Target: large ribosomal subunit protein bL17 from Candidatus Gottesmanbacteria.

Target sequence: MRHNVFGRKLSRDVKERKALFKNLISALVLEEKIRTTEAKARAIRSLAEKLVTRAKAGTVAARRQIASFLIHKETARKLVDVIAPRFISRPGGYTRIIKLGRRTGDNAEEVMMEWVDHGKVAEASKTQSVKDTKTKKEEKKK

Starting binder, the first parent: DEEELEELRFDILIALAMIADMAERRGMSPEQRREYERVWEEAIKLLDAGNLDELEEVVEELERKLRKFGLLDPEVQEMVNYVKELIREAKARQ

The two are predicted to dock like this:
């Protein structure tokens, strides 16, 4: 057992566990849904919603902090440029958690966590088709 | 400094989530889960408010509940100690 120097005895293991959680939220951004335990999902929801709220601010500082937190620049770009815009009009509650039941052999409740709105990028493509017909949208009155 | 405090806030949030995951995997009764969740939600509110002295007290309460439930094994204890260290580091930067 390594002796404690100002409480840094387990910082390497803690860093590895922190990275696993960061990778889990990165997977939520990239895959837009994840399967995990209920406890991880509740924590990821809090993290994801704080990140979305930060991304909605649109500042350079916010983009930098998100890029630092998410490690991979492409993940950060997707959160800021694709996911957060879906929620501009929504004050919170960007994710949902769906219980999947217990896995055999595990004591943990498994859940699916996903964004409440699916990709507007896909809807934008369909909206392009609808805009070709035009009569339906007529600029949305606004 | 504000950026460092925000990183510490995220680290504290992640560590609290890891403790919750560890406790969940070890098993809690519905009543134990309700007790745990109340303390956990209070910790999140205090963290968001920047009330680090009160947060430290609530984390100690969380530790006591984990011990009462029989869930405070060495691995969980180490994570609780890590959260306390993060809180002390954040207080030093205030």
């Amino acid at each position: 057992m390594r002796h404690n120097v100002f409480g840094r005895k387990l910082s390497r293991d803690v860093k590895e566990r922190k990275a696993l959680f960061k990778n889990l939220i990165s997977a939520l951004v990239l895959e837009e849904k994840i399967r995990t335990t209920e406890a991880k999902a509740r924590a990821i929801r809090s993290l994801a919603e704080k990140l979305v709220t930060r991304a909605k601010a649109g500042t350079v500082a916010a983009r930098r902090q998100i890029a630092s937190f998410l490690i991979h620049k492409e993940t950060a770009r997707k959160l800021v440029d694709v996911i957060a815009p879906r929620f501009i009009s929504r004050p919170g509650g960007y994710t949902r958690i769906i219980k999947l039941g217990r896995r055999t052999g595990d004591n943990a409740e498994e859940v699916m966590m996903e964004w409440v709105d699916h990709g507007k990028v896909a809807e934008a493509s369909k909206t392009q088709s609808v805009k070709d017909t035009k009569t339906k949208k007529e600029e949305k009155k606004k | 400094d504000e950026e460092e405090l925000e990183e510490l806030r995220f680290d504290i949030l992640i560590a609290l989530a890891m403790i919750a995951d560890m406790a969940e995997r070890r098993g809690m009764s519905p009543e134990q889960r309700r007790e745990y969740e109340r303390v956990w939600e209070e910790a999140i509110k205090l963290l968001d408010a920047g009330n680090l002295d009160e947060l430290e007290e609530v984390v100690e309460e969380l530790e006591r509940k984990l011990r009462k439930f029989g869930l405070l094994d060495p691995e969980v204890q180490e994570m609780v100690n890590y959260v306390k260290e993060l809180i002390r580091e954040a207080k030093a930067r205030q």

The structures and the verdicts on binding below are all computed by a predictive model; nothing here has been measured in the lab.

## Step 1: E85R

The substitution reverses a charge on binder helix 4, where E85 only grazes the target's F6. For the E85R variant, binding to the target probably persists unchanged, so the parent stays. R85 finds no lasting contact. The binder shifts in its modelled pose, and F10 and I14 on helix 1 trade some target neighbors for others. A likely reason for the flat result is that position 85 sits at the margin and contributes little with either charge.

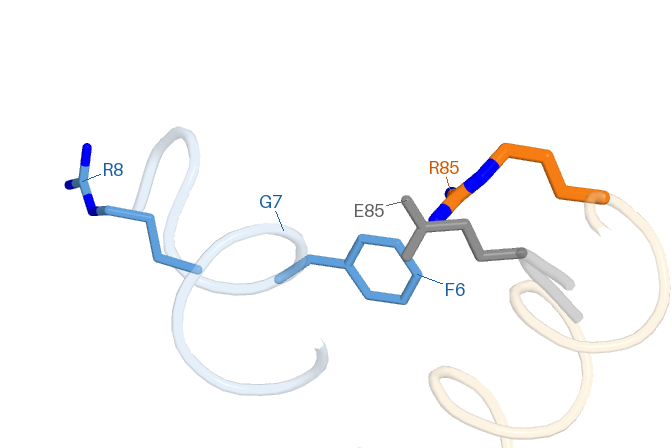
Close-up of E85R, with the old side chain in gray, the new one in orange and target residues F6, G7 and R8 in blue. In every panel, a dashed line is a polar contact in that particular model; some don't hold up in repeat predictions, and the text doesn't count them.

## Step 2: E24Q/R33H

Binder E24, on helix 1, rests against the target's A39. Binder R33, on helix 2, is only marginally near the target's E38. If the binder undergoes E24Q/R33H, its complex with the target is predicted to form as readily; the parent is kept. Q24 still lies on A39, and H33 is as marginal as R33 was. Glutamine is close to glutamate in size, and A39 offers no charge to miss, which may be why little changes.

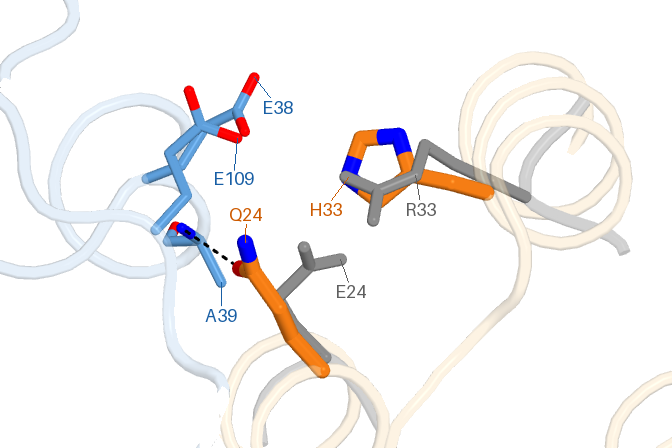
Close-up of E24Q/R33H with target residues E38, A39 and E109.

## Step 3: R33T/E37K

R33 returns, this time paired with its helix 2 neighbor E37, which forms a salt bridge with the target's R42. Note on R33T/E37K: predicted binding stays put, and the parent does too. T33 has no steady contact, while K37 still lies against R42 but now with a like charge. That swap would be expected to hurt, and the contacts do not explain why it doesn't. Perhaps the E37 salt bridge is worth little here.

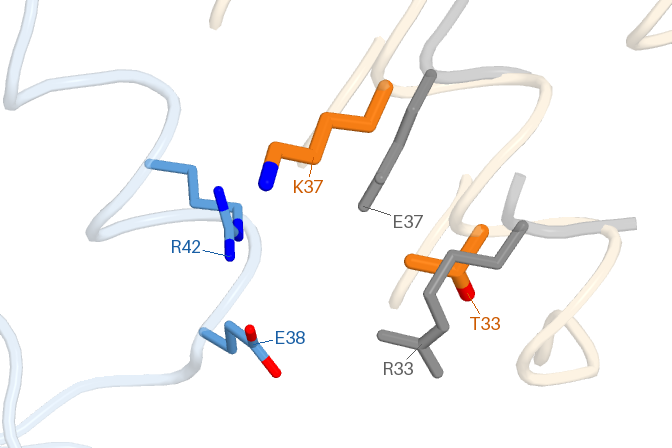
Close-up of R33T/E37K with target residues E38 and R42.

## Step 4: E24P

Here proline replaces E24, the helix 1 residue resting on the target's A39. Per the model, E24P probably does not alter affinity for the target, and the substitution is not carried forward. P24 loses the A39 contact, and the E37 salt bridge with the target's R42 disappears as well. Proline usually disfavors the interior of a helix, so the flat result is a mild surprise. The contact with A39 seems dispensable.

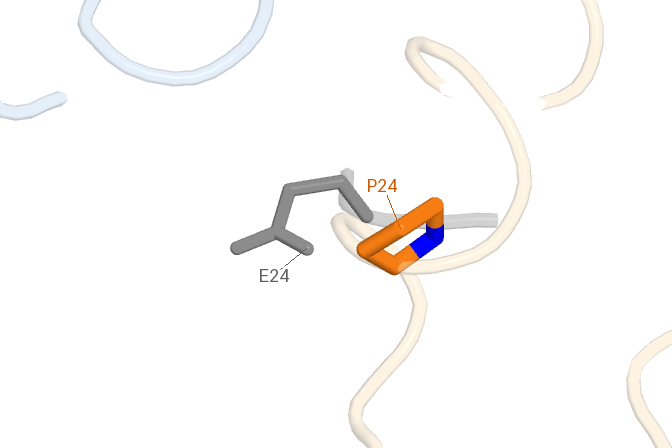
Close-up of E24P, the old binder laid onto the new pose, with no target residue near enough to be drawn.

## Step 5: E7K/W40R

Two regions change at once. Binder E7, on helix 1, brushes the target's S68; binder W40, on helix 2, touches nothing steadily. The E7K/W40R variant binds the target better, probably, and becomes the new parent. K7 lies near the target's Q65 and S68, and R40 comes close to its A43, all lightly. Elsewhere, binder D21 gains a salt bridge with the target's K40, and binder E78 gains hydrogen bonds to S11. These may account for the gain, but the pair was tested together, so neither substitution can claim it.

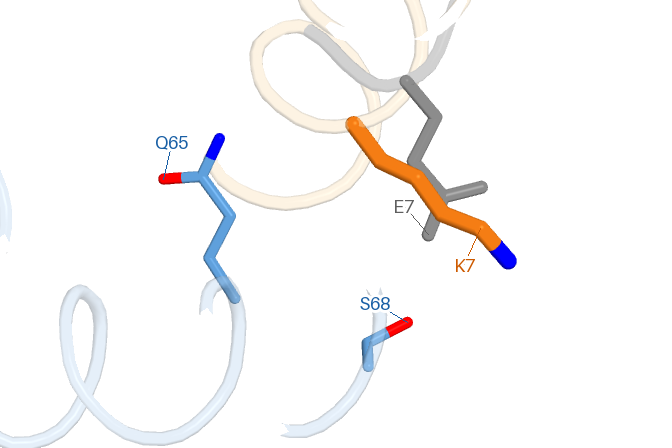
Close-up of E7K with target residues Q65 and S68.

## Step 6: M18Q/E78Y

Binder M18, on helix 1, lies on the target's R17, K18 and F21. Binder E78, on helix 4, touches L10, S11 and V14 and hydrogen-bonds to S11, including its backbone. As for M18Q/E78Y, the binder ends up binding worse, by prediction, and the parent stands. Q18 keeps R17 and F21 but loses K18; Y78 keeps only L10, without the hydrogen bonds. The pose also shifts, and binder E3 loses its salt bridge with the target's R64. Either substitution could be responsible.

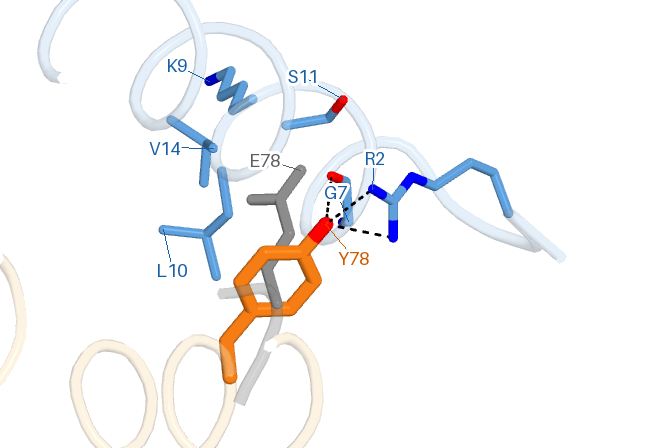
Close-up of E78Y with target residues R2, G7, K9, L10, S11 and V14.

## Step 7: E3D

E3, near the start of binder helix 1, sits against the target's A61 and pairs with R64 in a salt bridge. For the E3D variant, binding to the target probably persists unchanged, and the parent is retained. D3 has the same charge on a shorter side chain. It only skims A61 and Q65, and the salt bridge is gone. That loss apparently costs little, perhaps because the acid still sits in a basic neighborhood.

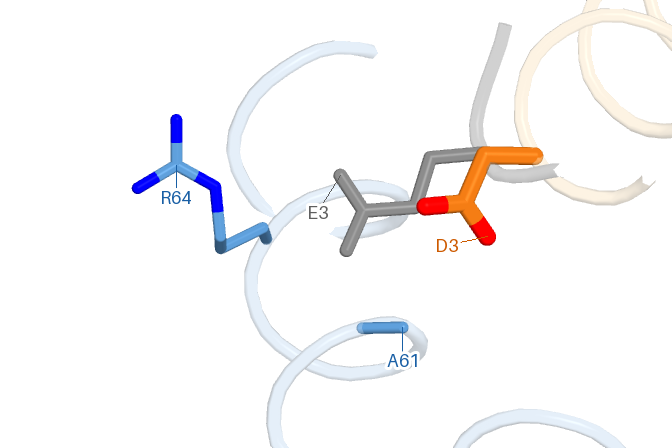
Close-up of E3D with target residues A61 and R64.

## Step 8: M18T

M18 is substituted alone, from the same contacts with the target's R17, K18 and F21. If the binder undergoes M18T, its complex with the target is predicted to form less readily, so the parent remains. T18 touches only R17. The likely reason is that threonine is smaller and more polar than methionine, leaving F21 without a greasy partner.

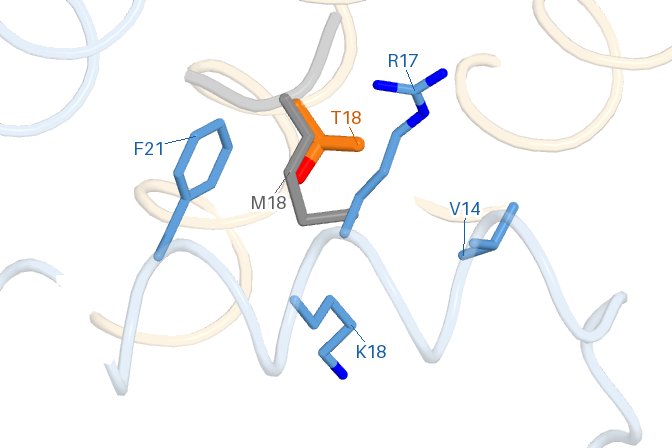
Close-up of M18T with target residues V14, R17, K18 and F21.

## Step 9: D11E

Binder D11, on helix 1, forms a salt bridge with the target's K18. Note on D11E: predicted binding goes up, and E11 joins the parent. The acid now forms salt bridges with both K18 and K22. Glutamate carries the same charge as aspartate on a longer side chain, which probably lets it serve two lysines instead of one.

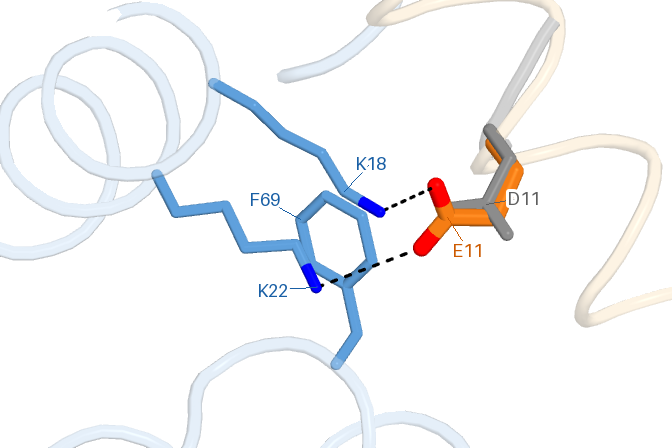
Close-up of D11E with target residues K18, K22 and F69.

## Step 10: I14Y/Y82K

Binder I14 sits mid-helix 1 among the target's K18, F21, K22, L47 and F69. Binder Y82, on helix 4, lies on F6 and L10. Per the model, I14Y/Y82K probably lowers affinity for the target sharply, and the parent is unchanged. The model does not settle on a trustworthy arrangement, so the new contacts cannot be read. A bulkier ring at 14 and a charge replacing an aromatic at 82 are both plausible culprits, and this test cannot separate them.

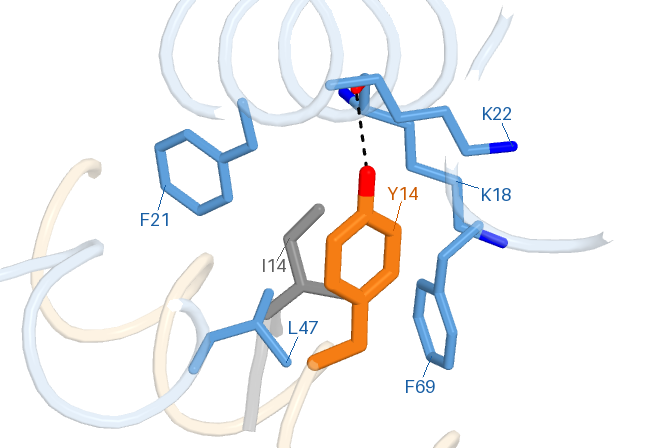
Close-up of I14Y with target residues K18, F21, K22, L47 and F69.

## Step 11: I14L

The same I14, in the same pocket of K18, F21, K22, L47 and F69, now becomes leucine. The I14L variant binds the target better, probably, and L14 enters the parent. L14 touches the same five target residues. With size and greasiness nearly identical, the benefit presumably comes from leucine's different shape, though the contact list itself does not show it.

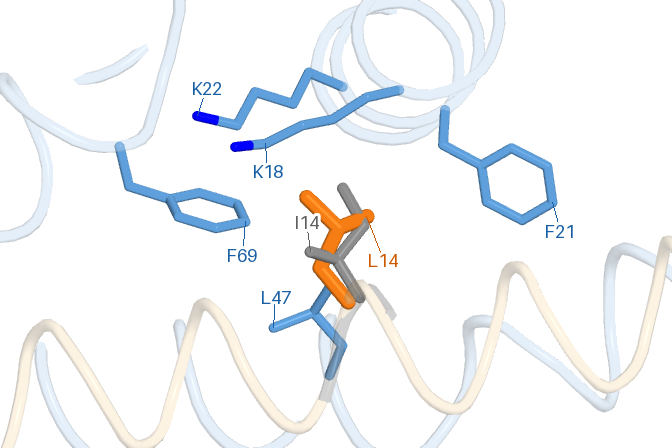
Close-up of I14L with target residues K18, F21, K22, L47 and F69.

## Step 12: E3Y/R40I

Binder E3 holds its salt bridge with the target's R64, and binder R40, gained earlier, passes close to R42 and A43. As for E3Y/R40I, the binder ends up binding worse, by prediction, and neither substitution is kept. Y3 lies on R64 and Q65 but cannot form the salt bridge; I40 has no steady contact. Lost charge at position 3 may matter, but the paired change at 40 leaves the cause open.

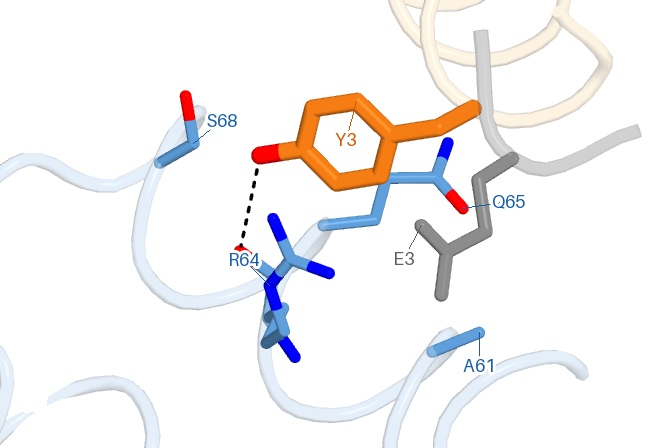
Close-up of E3Y with target residues A61, R64, Q65 and S68.

## Step 13: E75I

Binder E75, on helix 4, lies on the target's V14 and forms a salt bridge with R17. For the E75I variant, binding to the target probably persists unchanged; the parent holds. I75 only skims D13 and V14, and the salt bridge is lost. Binder D48 settles against the target's K50 in the new model. The R17 salt bridge appears to add little, possibly because it sits at the edge of the interface.

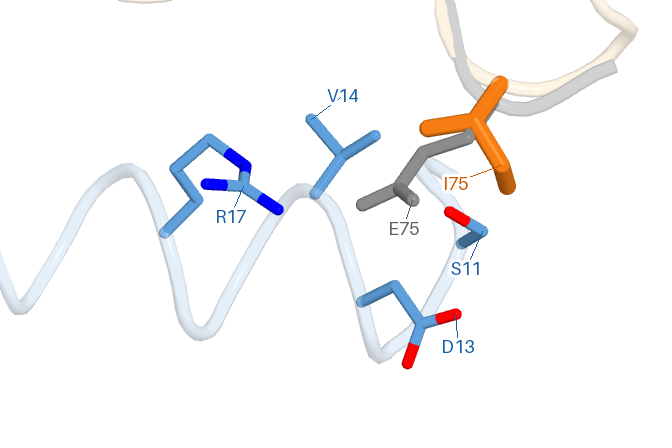
Close-up of E75I with target residues S11, D13, V14 and R17.

## Step 14: M18Q

Glutamine is tried at 18 again, now without a partner, replacing a methionine that covers the target's R17, K18 and F21. If the binder undergoes M18Q, its complex with the target is predicted to form much less readily, and M18 stays. Yet Q18 touches all three residues and even hydrogen-bonds to the backbone of K18. Contacts alone therefore do not explain the size of the drop; a polar amide where a greasy side chain had been is the likeliest reason.

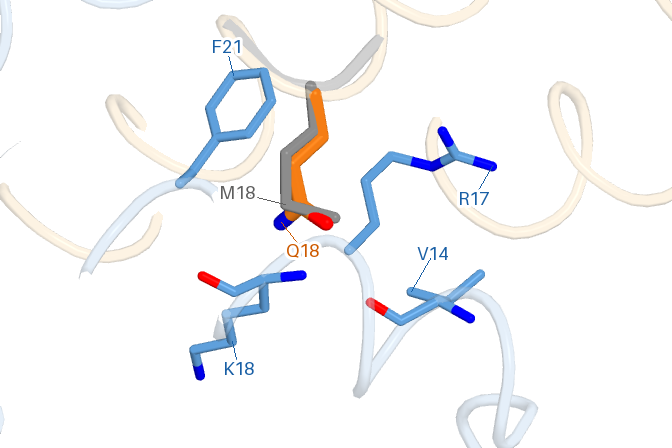
Close-up of M18Q with target residues V14, R17, K18 and F21.

## Step 15: E3D/D21F

Binder E3 again starts from its salt bridge with the target's R64. Binder D21, further along helix 1, touches F21 and K40 of the target and forms a salt bridge with K40. Note on E3D/D21F: predicted binding stays put, and the parent is kept. D3 retains the R64 salt bridge and adds a hydrogen bond to Q65. The binder's new F21 covers the target's R17, F21, A39 and K40. Added aromatic contact may offset the lost charge pairing.

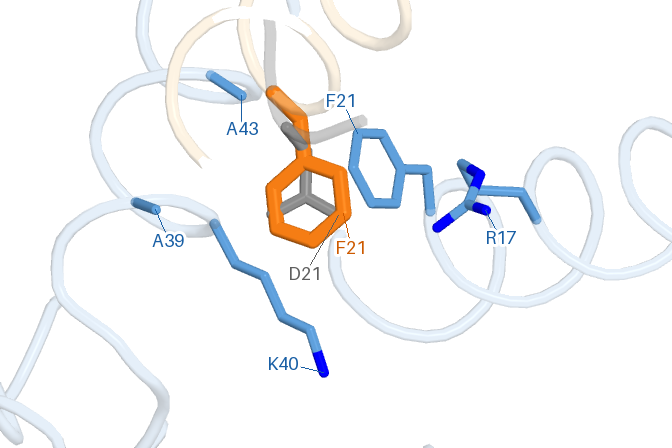
Close-up of D21F with target residues R17, F21, A39, K40 and A43.

## Step 16: E3D/E6F

E3D now comes with a change at binder E6, one helical turn from E7's neighbors and resting on the target's Q65. Per the model, E3D/E6F probably boosts affinity for the target, and both substitutions join the parent. D3 keeps its salt bridge with R64 and hydrogen-bonds to Q65. The binder's F6 spreads over the target's R54, Q65 and I66. The large aromatic ring probably helps by covering more surface. E3D alone was neutral in an earlier parent, which points toward E6F without proving it.

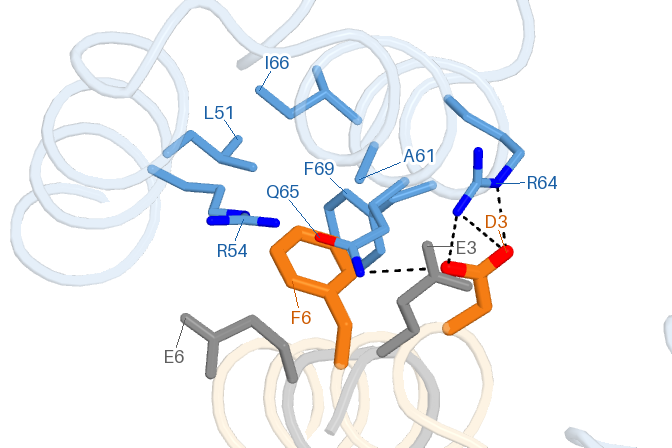
Close-up of E3D/E6F with target residues L51, R54, A61, R64, Q65, I66 and F69.

## Step 17: K7R/E78V

Binder K7 rests on the target's F6, while binder E78 contacts L10, S11 and V14 and hydrogen-bonds to S11. The K7R/E78V variant binds the target about equally, probably, so the parent stays. R7 only grazes S68, and V78 only grazes S11 and V14, with the hydrogen bonds gone. Binder Y82 picks up V14 and K18, which may compensate.

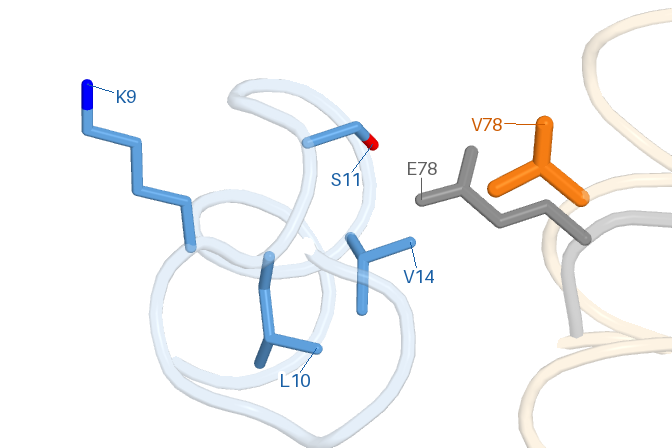
Close-up of E78V with target residues K9, L10, S11 and V14.

## Step 18: E4V/L8I

Binder E4 and L8, both on helix 1, lie against the target's F6. As for E4V/L8I, the binder ends up binding about as well as before, by prediction, and the parent is not replaced. V4 barely reaches F6, while I8 still lies on it. Isoleucine is as greasy as leucine, so its contact probably survives for that reason.

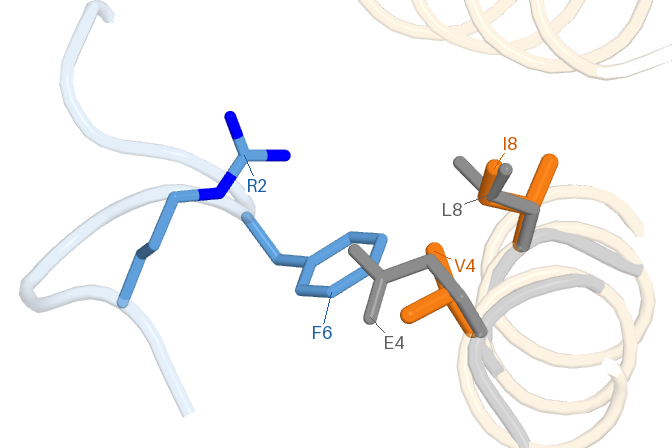
Close-up of E4V/L8I with target residues R2 and F6.

## The design that stands

The best design carries E3D, E6F, E7K, D11E, I14L and W40R, and is predicted to bind far better than the starting binder.

Final binder: DEDELFKLRFEILLALAMIADMAERRGMSPEQRREYERVREEAIKLLDAGNLDELEEVVEELERKLRKFGLLDPEVQEMVNYVKELIREAKARQ

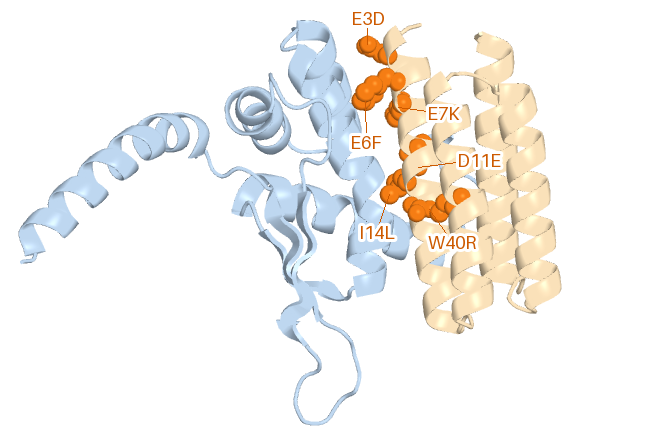
The whole final complex, with the target in pale blue, the binder in pale orange and the side chains that differ from the start as orange spheres.

## What this target wants from a binder

The predictions favor a binder whose first helix does most of the work, greasy at its center and acidic where the target's lysines and arginines gather.

Position 18 gives the firmest lesson. It wants methionine or something similarly greasy against the target's R17, K18 and F21; threonine and glutamine alone both cost predicted binding, even when glutamine kept the contacts. Position 14 favors leucine over isoleucine. Tyrosine there should be treated warily, though it was tried only alongside Y82K.

Position 11 wants a long acid, glutamate rather than aspartate, to meet K18 and K22. At position 3 either acid serves, near R64; tyrosine looked poor, but only together with R40I. At position 6 a large aromatic side chain is favored over R54, Q65 and I66, with the caution that it arrived with E3D. Lysine at 7 and arginine at 40 came in as a pair, so their separate worth is unknown.

Not every salt bridge earns its place. Losing the one at E75 made no predicted difference, and those at E37 and D21 were lost in neutral pairs. Positions 24 and 85 also tolerate change. The thing to avoid is judging a substitution by its contacts alone: a polar side chain in the greasy center can touch all the right residues and still be predicted to bind much worse.